The binder, an antibody Fv, covers a mostly helical surface of a bacterial nucleotidyltransferase, where hydrophobic side chains lie among charged ones and loops form the rim. All structures and binding outcomes here are computational estimates, and none has been measured.

Target: MAGDQPSPLDTASAQVLRELAVRYGVRDIRVFGSRSRGDARPDSDLDLLVRVDYERGVGRRLVRFCLEASRLLGLRVDVVTERSLDPTLHARILREARALP

Starting design: VH: DVQLQESGPSLVKPSQTLSLTCSVTGDSISNFPWSWIRKFPGNRLEYMGYVLFLGTTYYNPSLKSRISITRDTSKNQYYLDLNSVTTEDTATYYCANLKLTYWGQGTLVTVSA VL: DIVLTQSPATLSVTPGNSVSLSCRASQSVSSYLHWYQQKSHESPRLLIKFASTRESGIPSRFSGSGSGTDFTLSINSVETEDFGMYFCQQLLQDPTTFGGGTKLEIK

Here is the predicted structure of the unmutated complex.
């Protein structure tokens, strides 16, 4: 069953996210959810796990990161940090999270 | 609405540098990633590369490092330079956004002695 | 590079009939496959994105299906304005690549 795990995201979109990360102070972007598991539909959200430095304005920067990512990729993008993860899902999300291609 | 228009020479001699301009209207080029694509005689399309909004570039390895894509945000233009052209570089050249939803009308460049 | 093979190279059809165009990828591209139409002396026009999502403004007679390596563009009840070239594009990996095209022509 080798090769059953499709890439979670196209390479060009991954590069766009890397540039947005620089702009908005976001680090260590990983994909989780249906796109990481390989069962995403074309209209599935892009779920991102990220790291940030928790300082004044971080919430505003994350909102803008999500909005710009969604606009540029043409996908609905949802972003979470480890601290914001639902505790009941925490271990599963961390296990399935994959680095940007 | 975003509109793109290619401009540049229609005839280039072998060994010269092919230089094209894409003029963008309707939005700032600093807000989008941009691409160059070409179509050879015989209808084969080739993706040449892109430039992202902070300046990161990607170039198709098939172009053997002959390609450069640059921007001038003050003119709302981005550029293609293709060095050391041969007759095999004869094609219609298109500028487009990264997602290839907006295309210029294309410009035919002939490389001939 | 991921190679996309389109078949047939030429497809002759009488207006009003339906057709299917094939695109096969050399390795899985998941749903990262777009379809374009290009008429003579025009730029390519995006028809279907991500294998099956019709672009805004594209008539409902166009539809796409497939995932992985095998993709189909279907045109129900072809109209005279539909004749031209059709290209598939994989966008999963750089360099993004295109198929060799299918020419749709009047029978």
């Amino acid at each position: 069953m080798a090769g059953d795990q499709p890439s979670p995201l196209d390479t060009a979109s991954a590069q766009v996210l890397r540039e947005l990360a620089v702009r908005y102070g976001v680090r260590d972007i990983r994909v989780f959810g249906s796109r990481s598991r390989g069962d995403a539909r074309p209209d599935s959200d892009l779920d991102l796990l990220v790291r940030v430095d928790y300082e004044r304005g971080v919430g505003r920067r994350l909102v803008r990161f999500c909005l710009e990512a969604s606009r540029l990729l043409g996908l609905r993008v949802d972003v979470v940090t480890e601290r914001s993860l639902d505790p009941t899902l925490h271990a599963r999300i961390l296990r399935e999270a994959r680095a940007l291609p | 609405d975003v509109q793109l228009q290619e401009s540049g020479p229609s005839l280039v001699k072998p060994s010269q540098t092919l230089s094209l301009t894409c003029s963008v209207t309707g939005d700032s080029i600093s807000n989008f990633p941009w691409s160059w694509i070409r179509k050879f005689p015989g209808n084969r399309l080739e993706y040449m590369g892109y430039v992202l909004f902070l300046g990161t570039t990607y170039y198709n390895p098939s172009l053997k490092s002959r390609i450069s894509i640059t921007r001038d945000t003050s003119k709302n233009q981005y550029y293609l330079d293709l060095n050391s052209v041969t007759t095999e570089d004869t094609a219609t050249y298109y500028c487009a956004n990264l997602k290839l939803t907006y295309w210029g009308q294309g410009t035919l460049v002939t490389v001939s002695a | 590079d991921i190679v996309l093979t389109q078949s047939p190279a030429t497809l002759s059809v009488t207006p009003g009939n339906s057709v299917s165009l094939s695109c096969r990828a050399s390795q899985s591209v998941s749903s990262y496959l777009h379809w374009y139409q290009q008429k003579s002396h025009e730029s390519p026009r995006l028809l279907i994105k991500f294998a099956s999502t019709r672009e805004s403004g594209i008539p409902s007679r166009f539809s796409g299906s497939g995932s992985g390596t095998d993709f189909t563009l279907s045109i129900n009840s072809v109209e005279t304005e539909d004749f031209g070239m059709y290209f598939c594009q994989q966008l999963l990996q750089d360099p993004t690549t295109f198929g060799g095209g299918t020419k749709l022509e009047i029978k």

Numbering is sequential along each chain. Binder residues are marked heavy or light; all others belong to the target.

## Variant 1

Heavy F32 grazes R71 and L72, and light D94 rests on T11. How does binding shift with heavy F32→Y and light D94→N?

It is predicted to shift upward, and both changes carry forward. Both positions keep their contacts, while heavy Y50 gains a hydrogen bond to Q15, which may contribute.

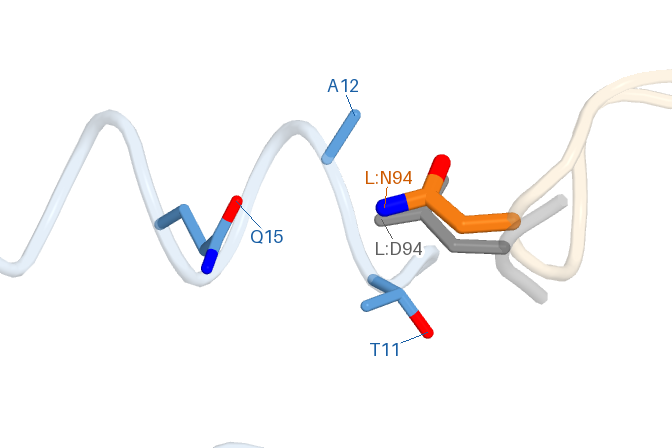
Light D94→N near T11, A12 and Q15, with the old side chain gray, the new one orange and target residues blue. In every panel, a dashed line is a polar contact in that particular model; the discussion ignores those that don't recur across predictions.

## Variant 2

Heavy N31 hydrogen-bonds to R71, while heavy L54 lies against E19 and V22. Do heavy N31→Q and heavy L54→E make the binder less effective?

Yes, far less, by prediction. The binder docks differently, the new residues only brushing D45 and L67. A glutamate beside E19 would plausibly be repelled.

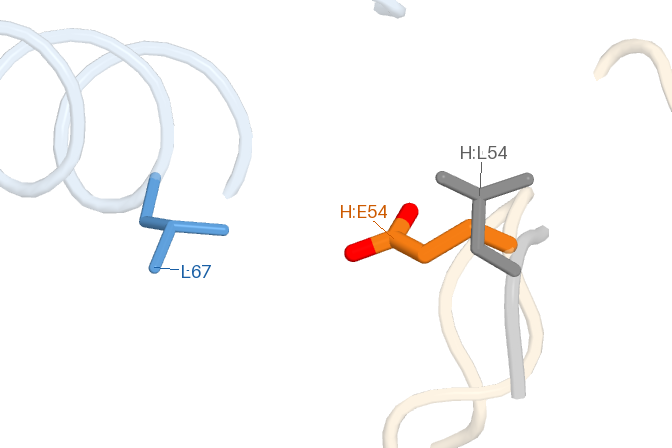
Heavy L54→E and L67, with the earlier binder overlaid on the variant's pose.

## Variant 3

Heavy L52 covers Q15, V16 and E19, and light S31 meets P42. True or false: heavy L52→K with light S31→Y boosts affinity.

False; predicted affinity plunges, and no reliable binding arrangement emerges. Lysine may be a poor substitute for leucine against this helix.

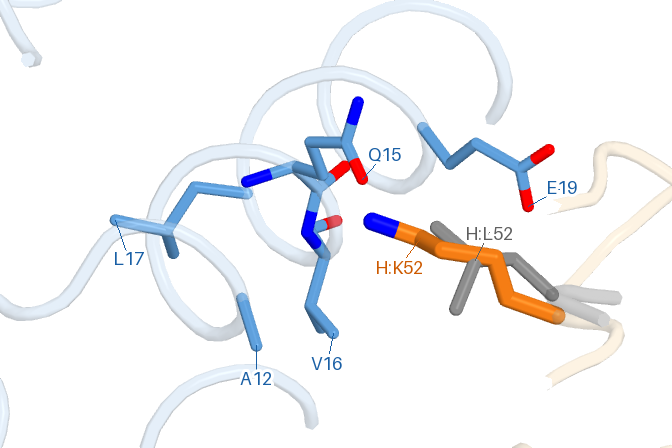
Heavy L52→K overlaid on the earlier pose, near Q15, V16 and E19.

## Variant 4

Heavy N31 bonds to R71, and light N94 touches T11. Assess whether heavy N31→L and light N94→E damage binding.

They do; modelled binding suffers. Light E94 still touches T11, but heavy L31 only skims R71 and L72, and heavy Y50 releases Q15. The lost hydrogen bonds are a likely cause.

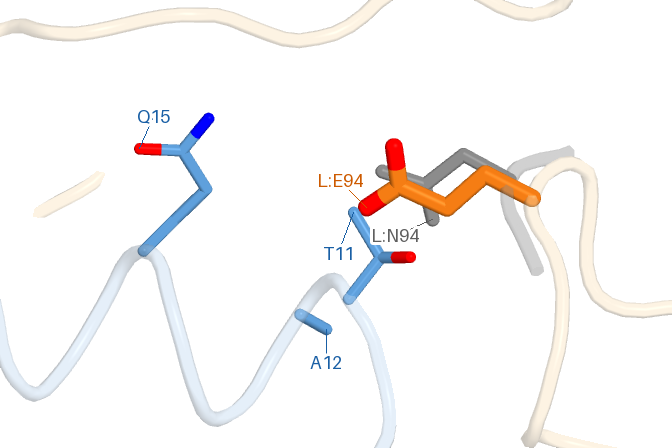
Light N94→E beside T11, A12 and Q15.

## Variant 5

Light S30 has no lasting contact, while light L92 bonds backbone to backbone with T11. Where do light S30→G and light L92→V move binding?

Downward, in the prediction. Neither new residue holds the target steadily. Light Y32 gains backbone partners in S7 and L9, apparently too little compensation.

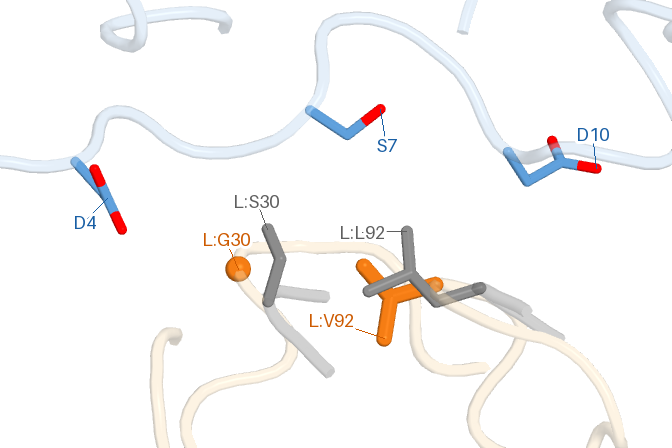
Light L92→V and light S30→G near D4, S7 and D10.

## Variant 6

Light Y32 lies on L9 and D10, and light L91 grazes D10. Do light Y32→P and light L91→A render the binder less effective?

No; it is predicted to be about equally effective, and neither change is kept. Both new residues merely brush D10. The contacts do not explain why losing the ring costs so little.

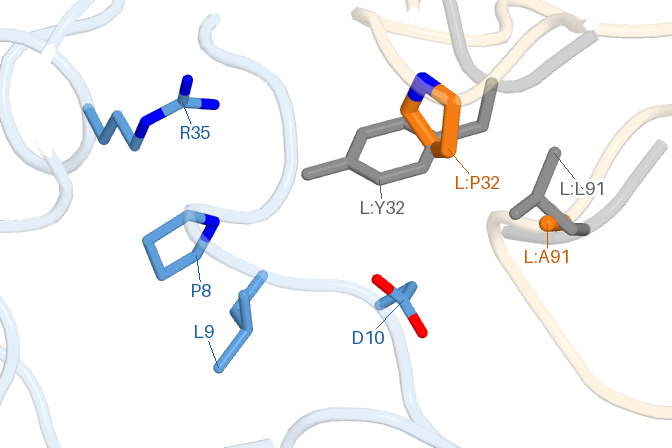
Light Y32→P and light L91→A near L9, D10 and R35.

## Variant 7

Heavy K99 skims L72 and L73, and light L91 skims D10. True or false: heavy K99→R with light L91→M raises affinity.

True, computed affinity goes up, and both changes join the best design so far. Heavy R99 forms a salt bridge with D10 and a hydrogen bond with S13, while light M91 brushes D10 and A12. Arginine's broad, hydrogen-bonding tip may help, though neither change is tested alone.

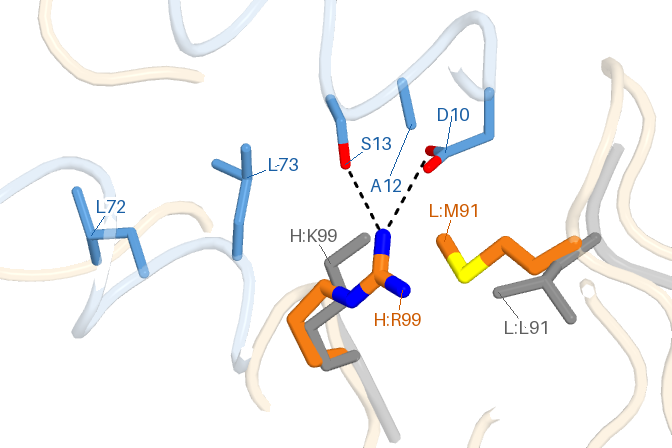
Heavy K99→R and light L91→M among D10, A12, S13 and L73.

## Variant 8

Heavy L52 covers Q15, V16 and E19; heavy F53 nestles among E19, L20, R23 and L72. Is binding damaged by heavy L52→Y and heavy F53→R?

It is, severely, in the model, which finds no dependable pose. Tyrosine may crowd the helix, and arginine would bring charge against two leucines and R23.

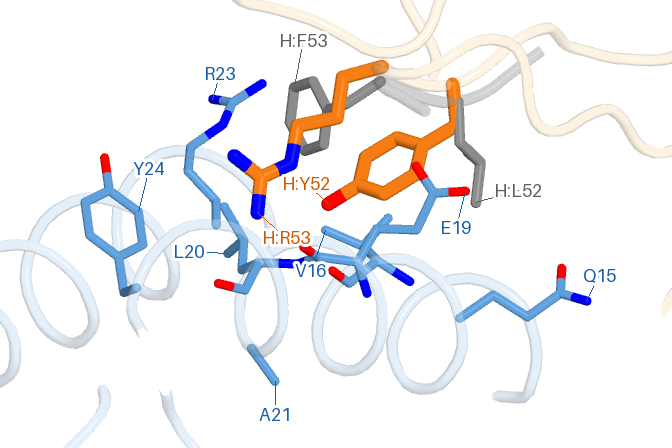
Heavy F53→R and heavy L52→Y overlaid on the earlier pose, near V16, E19, L20 and R23.

## Variant 9

Heavy Y32 grazes R71 and L72, and heavy L54 contacts E19 and V22. How does binding respond to heavy Y32→D and heavy L54→Y?

It is predicted to drop sharply. The binder relocates, with heavy D32 near G74 and heavy Y54 on R76. Both replacements of heavy L54 accompany a different pose, suggesting that leucine helps seat the loop.

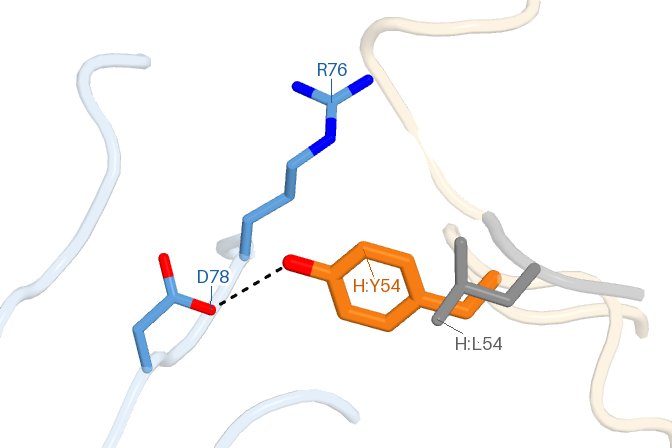
Heavy L54→Y near R76 and D78, with the earlier binder overlaid on the variant's pose.

## Variant 10

Heavy N31 bonds to R71, and heavy F53 sits among E19, L20, R23 and L72. Do heavy N31→R and heavy F53→L make the binder less effective?

No, more effective, by prediction, and both changes carry forward. Heavy R31 keeps the R71 bond despite their like charges and adds a salt bridge to E68. Heavy L53 preserves the hydrophobic contact with L20 and L72, with backbone hydrogen bonds involving E19 and R23. Heavy Y32 now bonds to R71 too. This richer polar network probably helps.

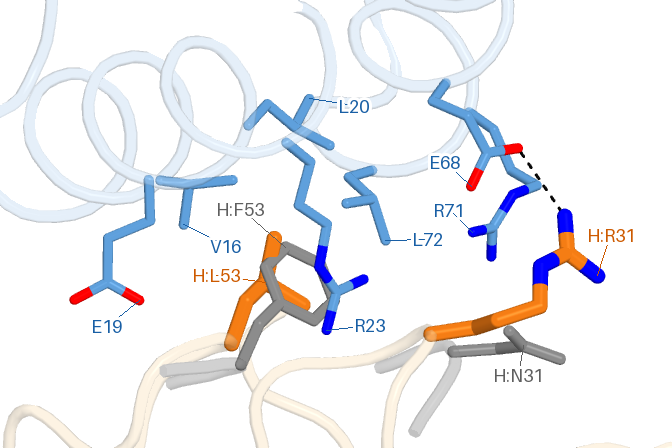
Heavy F53→L and heavy N31→R among E19, L20, R23, E68, R71 and L72.

## Variant 11

Heavy S30 has a backbone hydrogen bond to R23, and heavy Y50 rests on A12. True or false: heavy S30→R with heavy Y50→D boosts affinity.

False; expected affinity goes down. Heavy R30 keeps the bond but puts positive charge beside R23, and heavy D50 loses steady contact. Either repulsion or lost packing could be responsible.

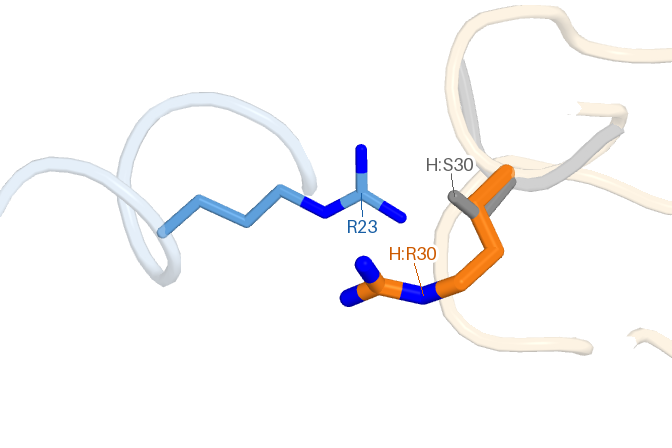
Heavy S30→R beside R23.

## Variant 12

Light S31 meets P42, and light T53 grazes D43. Assess whether light S31→Y and light T53→I damage binding.

They don't; predicted binding is about level, and neither is kept. Both new residues lie on P42, and light I53 also on D43. This rim seems to tolerate bulk, pointing to heavy L52→K as the likelier problem in variant 3.

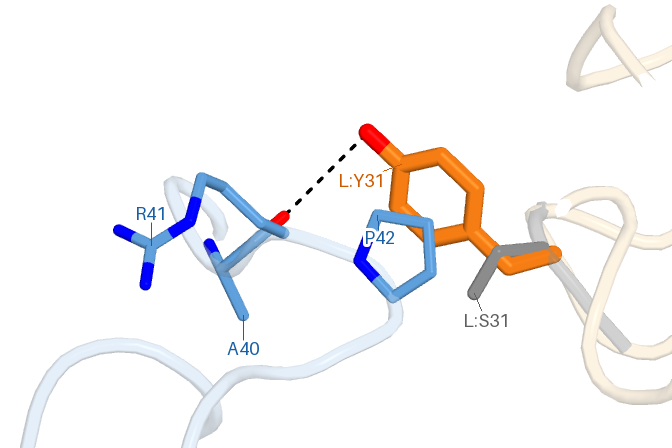
Light S31→Y near A40, R41 and P42.

## Variant 13

Heavy R31 engages E68 and R71, and light L92 bonds to T11. How does binding shift with heavy R31→I and light L92→V?

Far downward, in the model. Both backbone bonds survive, but isoleucine cannot pair with E68, and heavy Y32 loses R71. The broken network likely matters, though light L92→V also appears in the weakened variant 5.

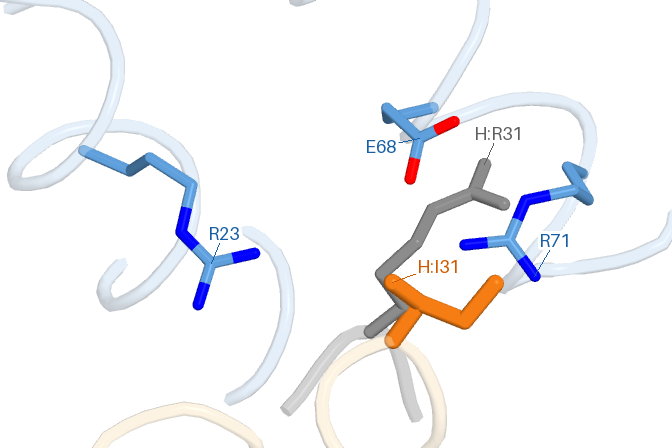
Heavy R31→I near R23, E68 and R71.

## Variant 14

Heavy L53 contacts E19, L20, R23 and L72; light Y32 covers L9 and D10 and bonds to the P8 and L9 backbone. Do heavy L53→K and light Y32→R reduce effectiveness?

Yes, greatly, by prediction. Heavy K53 leaves L20 and pairs with E68, which heavy R31 loses. The new charges also sit near R71 and R35, so repulsion may add to the cost.

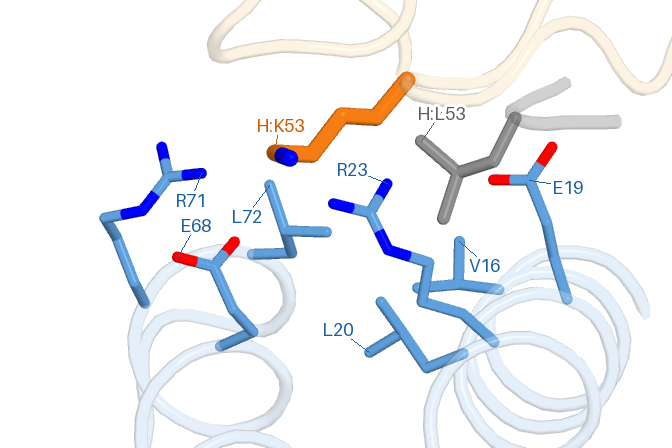
Heavy L53→K among L20, E68, R71 and L72.

## Variant 15

Heavy L53 lies against E19, L20 and L72, and light S52 brushes P42. True or false: heavy L53→E with light S52→D raises affinity.

False; computed affinity falls steeply. Heavy E53 forms salt bridges with R23 and R71, and light D52 with R41. Yet heavy E53 abandons the leucines and approaches E68, which heavy R31 releases. The new charge pairs apparently cannot replace hydrophobic packing.

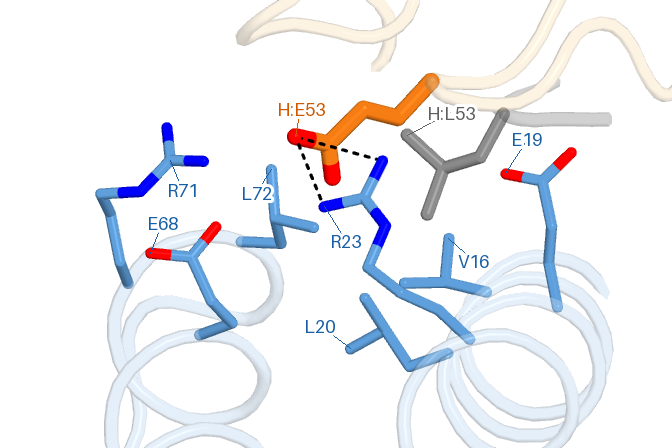
Heavy L53→E among L20, R23, E68 and R71.

## Variant 16

Heavy T56 hydrogen-bonds to E19, and light Y32 holds the P8–D10 loop. Is binding harmed by heavy T56→D and light Y32→V?

It is predicted to suffer badly, with no trustworthy pose. Aspartate would face the like charge of E19, a plausible cause since light Y32 proved replaceable in variant 6.

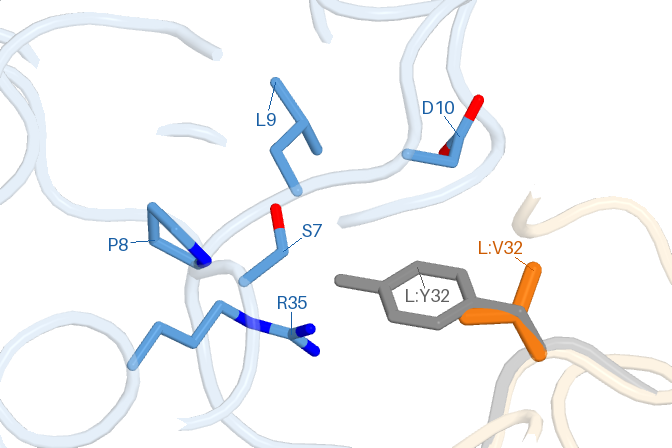
Light Y32→V overlaid on the earlier pose, near P8, L9 and D10.

## Variant 17

Light Y32 holds the P8–D10 loop, and light F50 rests on L75. Where do light Y32→L and light F50→W move binding?

Sharply downward, in the prediction. Light L32 retains only D10, while light W50 spreads across P42, G74 and L75. Heavy-chain bonds to R23, E68 and R71 vanish, so the larger ring may nudge the whole binder.

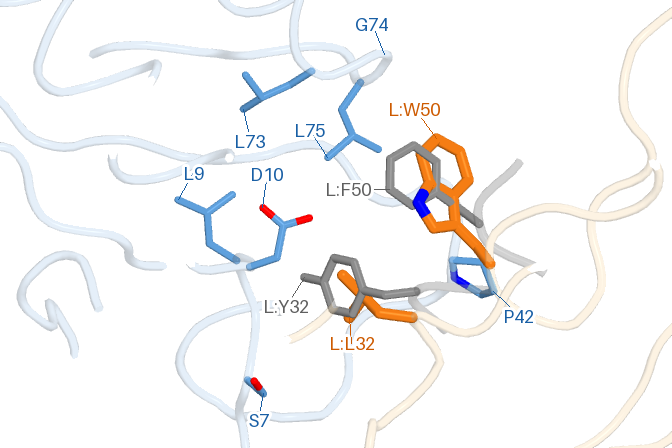
Light Y32→L and light F50→W near L9, D10, P42 and L75.

## Variant 18

Heavy L53 contacts E19, L20 and L72, and light K49, in the framework, bonds to the G74 backbone. Do heavy L53→K and light K49→S make the binder less effective?

Yes, much less, according to the model. Light S49 has no lasting contact, and heavy K53 again takes E68 from heavy R31 while sitting near R71. The repetition suggests that lysine disrupts this site.

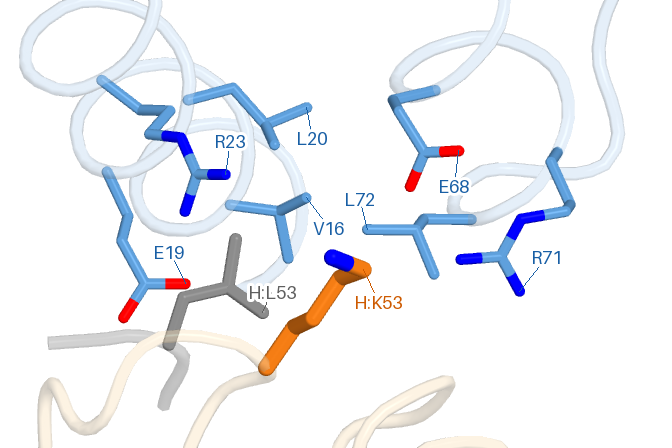
Heavy L53→K near E19, L20, E68 and R71.

## The resulting design

Variant 10 is the best overall, with a confidently modelled interface and far better predicted binding than the start. It carries heavy N31→R, heavy F32→Y, heavy F53→L, heavy K99→R, light L91→M and light D94→N. In this structure, heavy R99 packs against L73 and bonds to its backbone instead of pairing with D10.

Final design: VH: DVQLQESGPSLVKPSQTLSLTCSVTGDSISRYPWSWIRKFPGNRLEYMGYVLLLGTTYYNPSLKSRISITRDTSKNQYYLDLNSVTTEDTATYYCANLRLTYWGQGTLVTVSA VL: DIVLTQSPATLSVTPGNSVSLSCRASQSVSSYLHWYQQKSHESPRLLIKFASTRESGIPSRFSGSGSGTDFTLSINSVETEDFGMYFCQQMLQNPTTFGGGTKLEIK

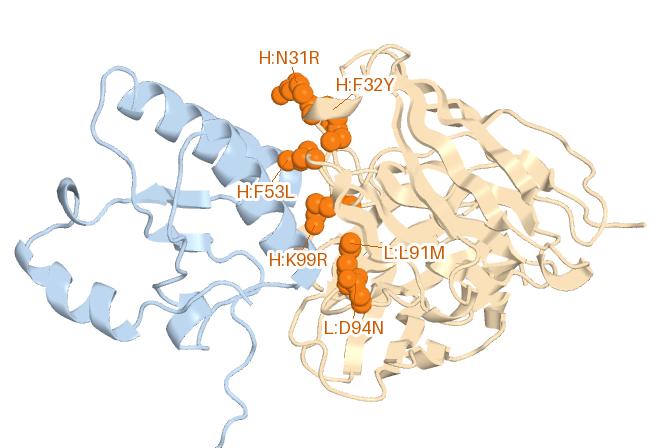
The final complex, with the target pale blue, the binder pale orange and side chains that differ from the start as orange spheres.

## What the target wants

Because the changes come in pairs, preferences at single positions are inferences. The predictions favor leucines at heavy 52, 53 and 54, lying along the E19 helix and reaching L72, with heavy T56 donating a hydrogen bond to E19. They also favor arginine at heavy 31 for E68, tyrosine at heavy 32 for R71, and arginine at heavy 99.

Around this core, the best predictions retain a small heavy S30 beside R23, heavy Y50 on A12, light L92 at T11, light K49 at G74 and light F50 on L75. Light Y32 suits the P8–D10 loop, although one earlier variant manages without it, and the P42 rim accepts larger residues without predicted gain.

The predictions argue against charge at heavy 52 to 54, even where it makes salt bridges, and against tyrosine at heavy 52 or 54, aspartate at heavy 56, and changes that pull heavy R31 away from E68.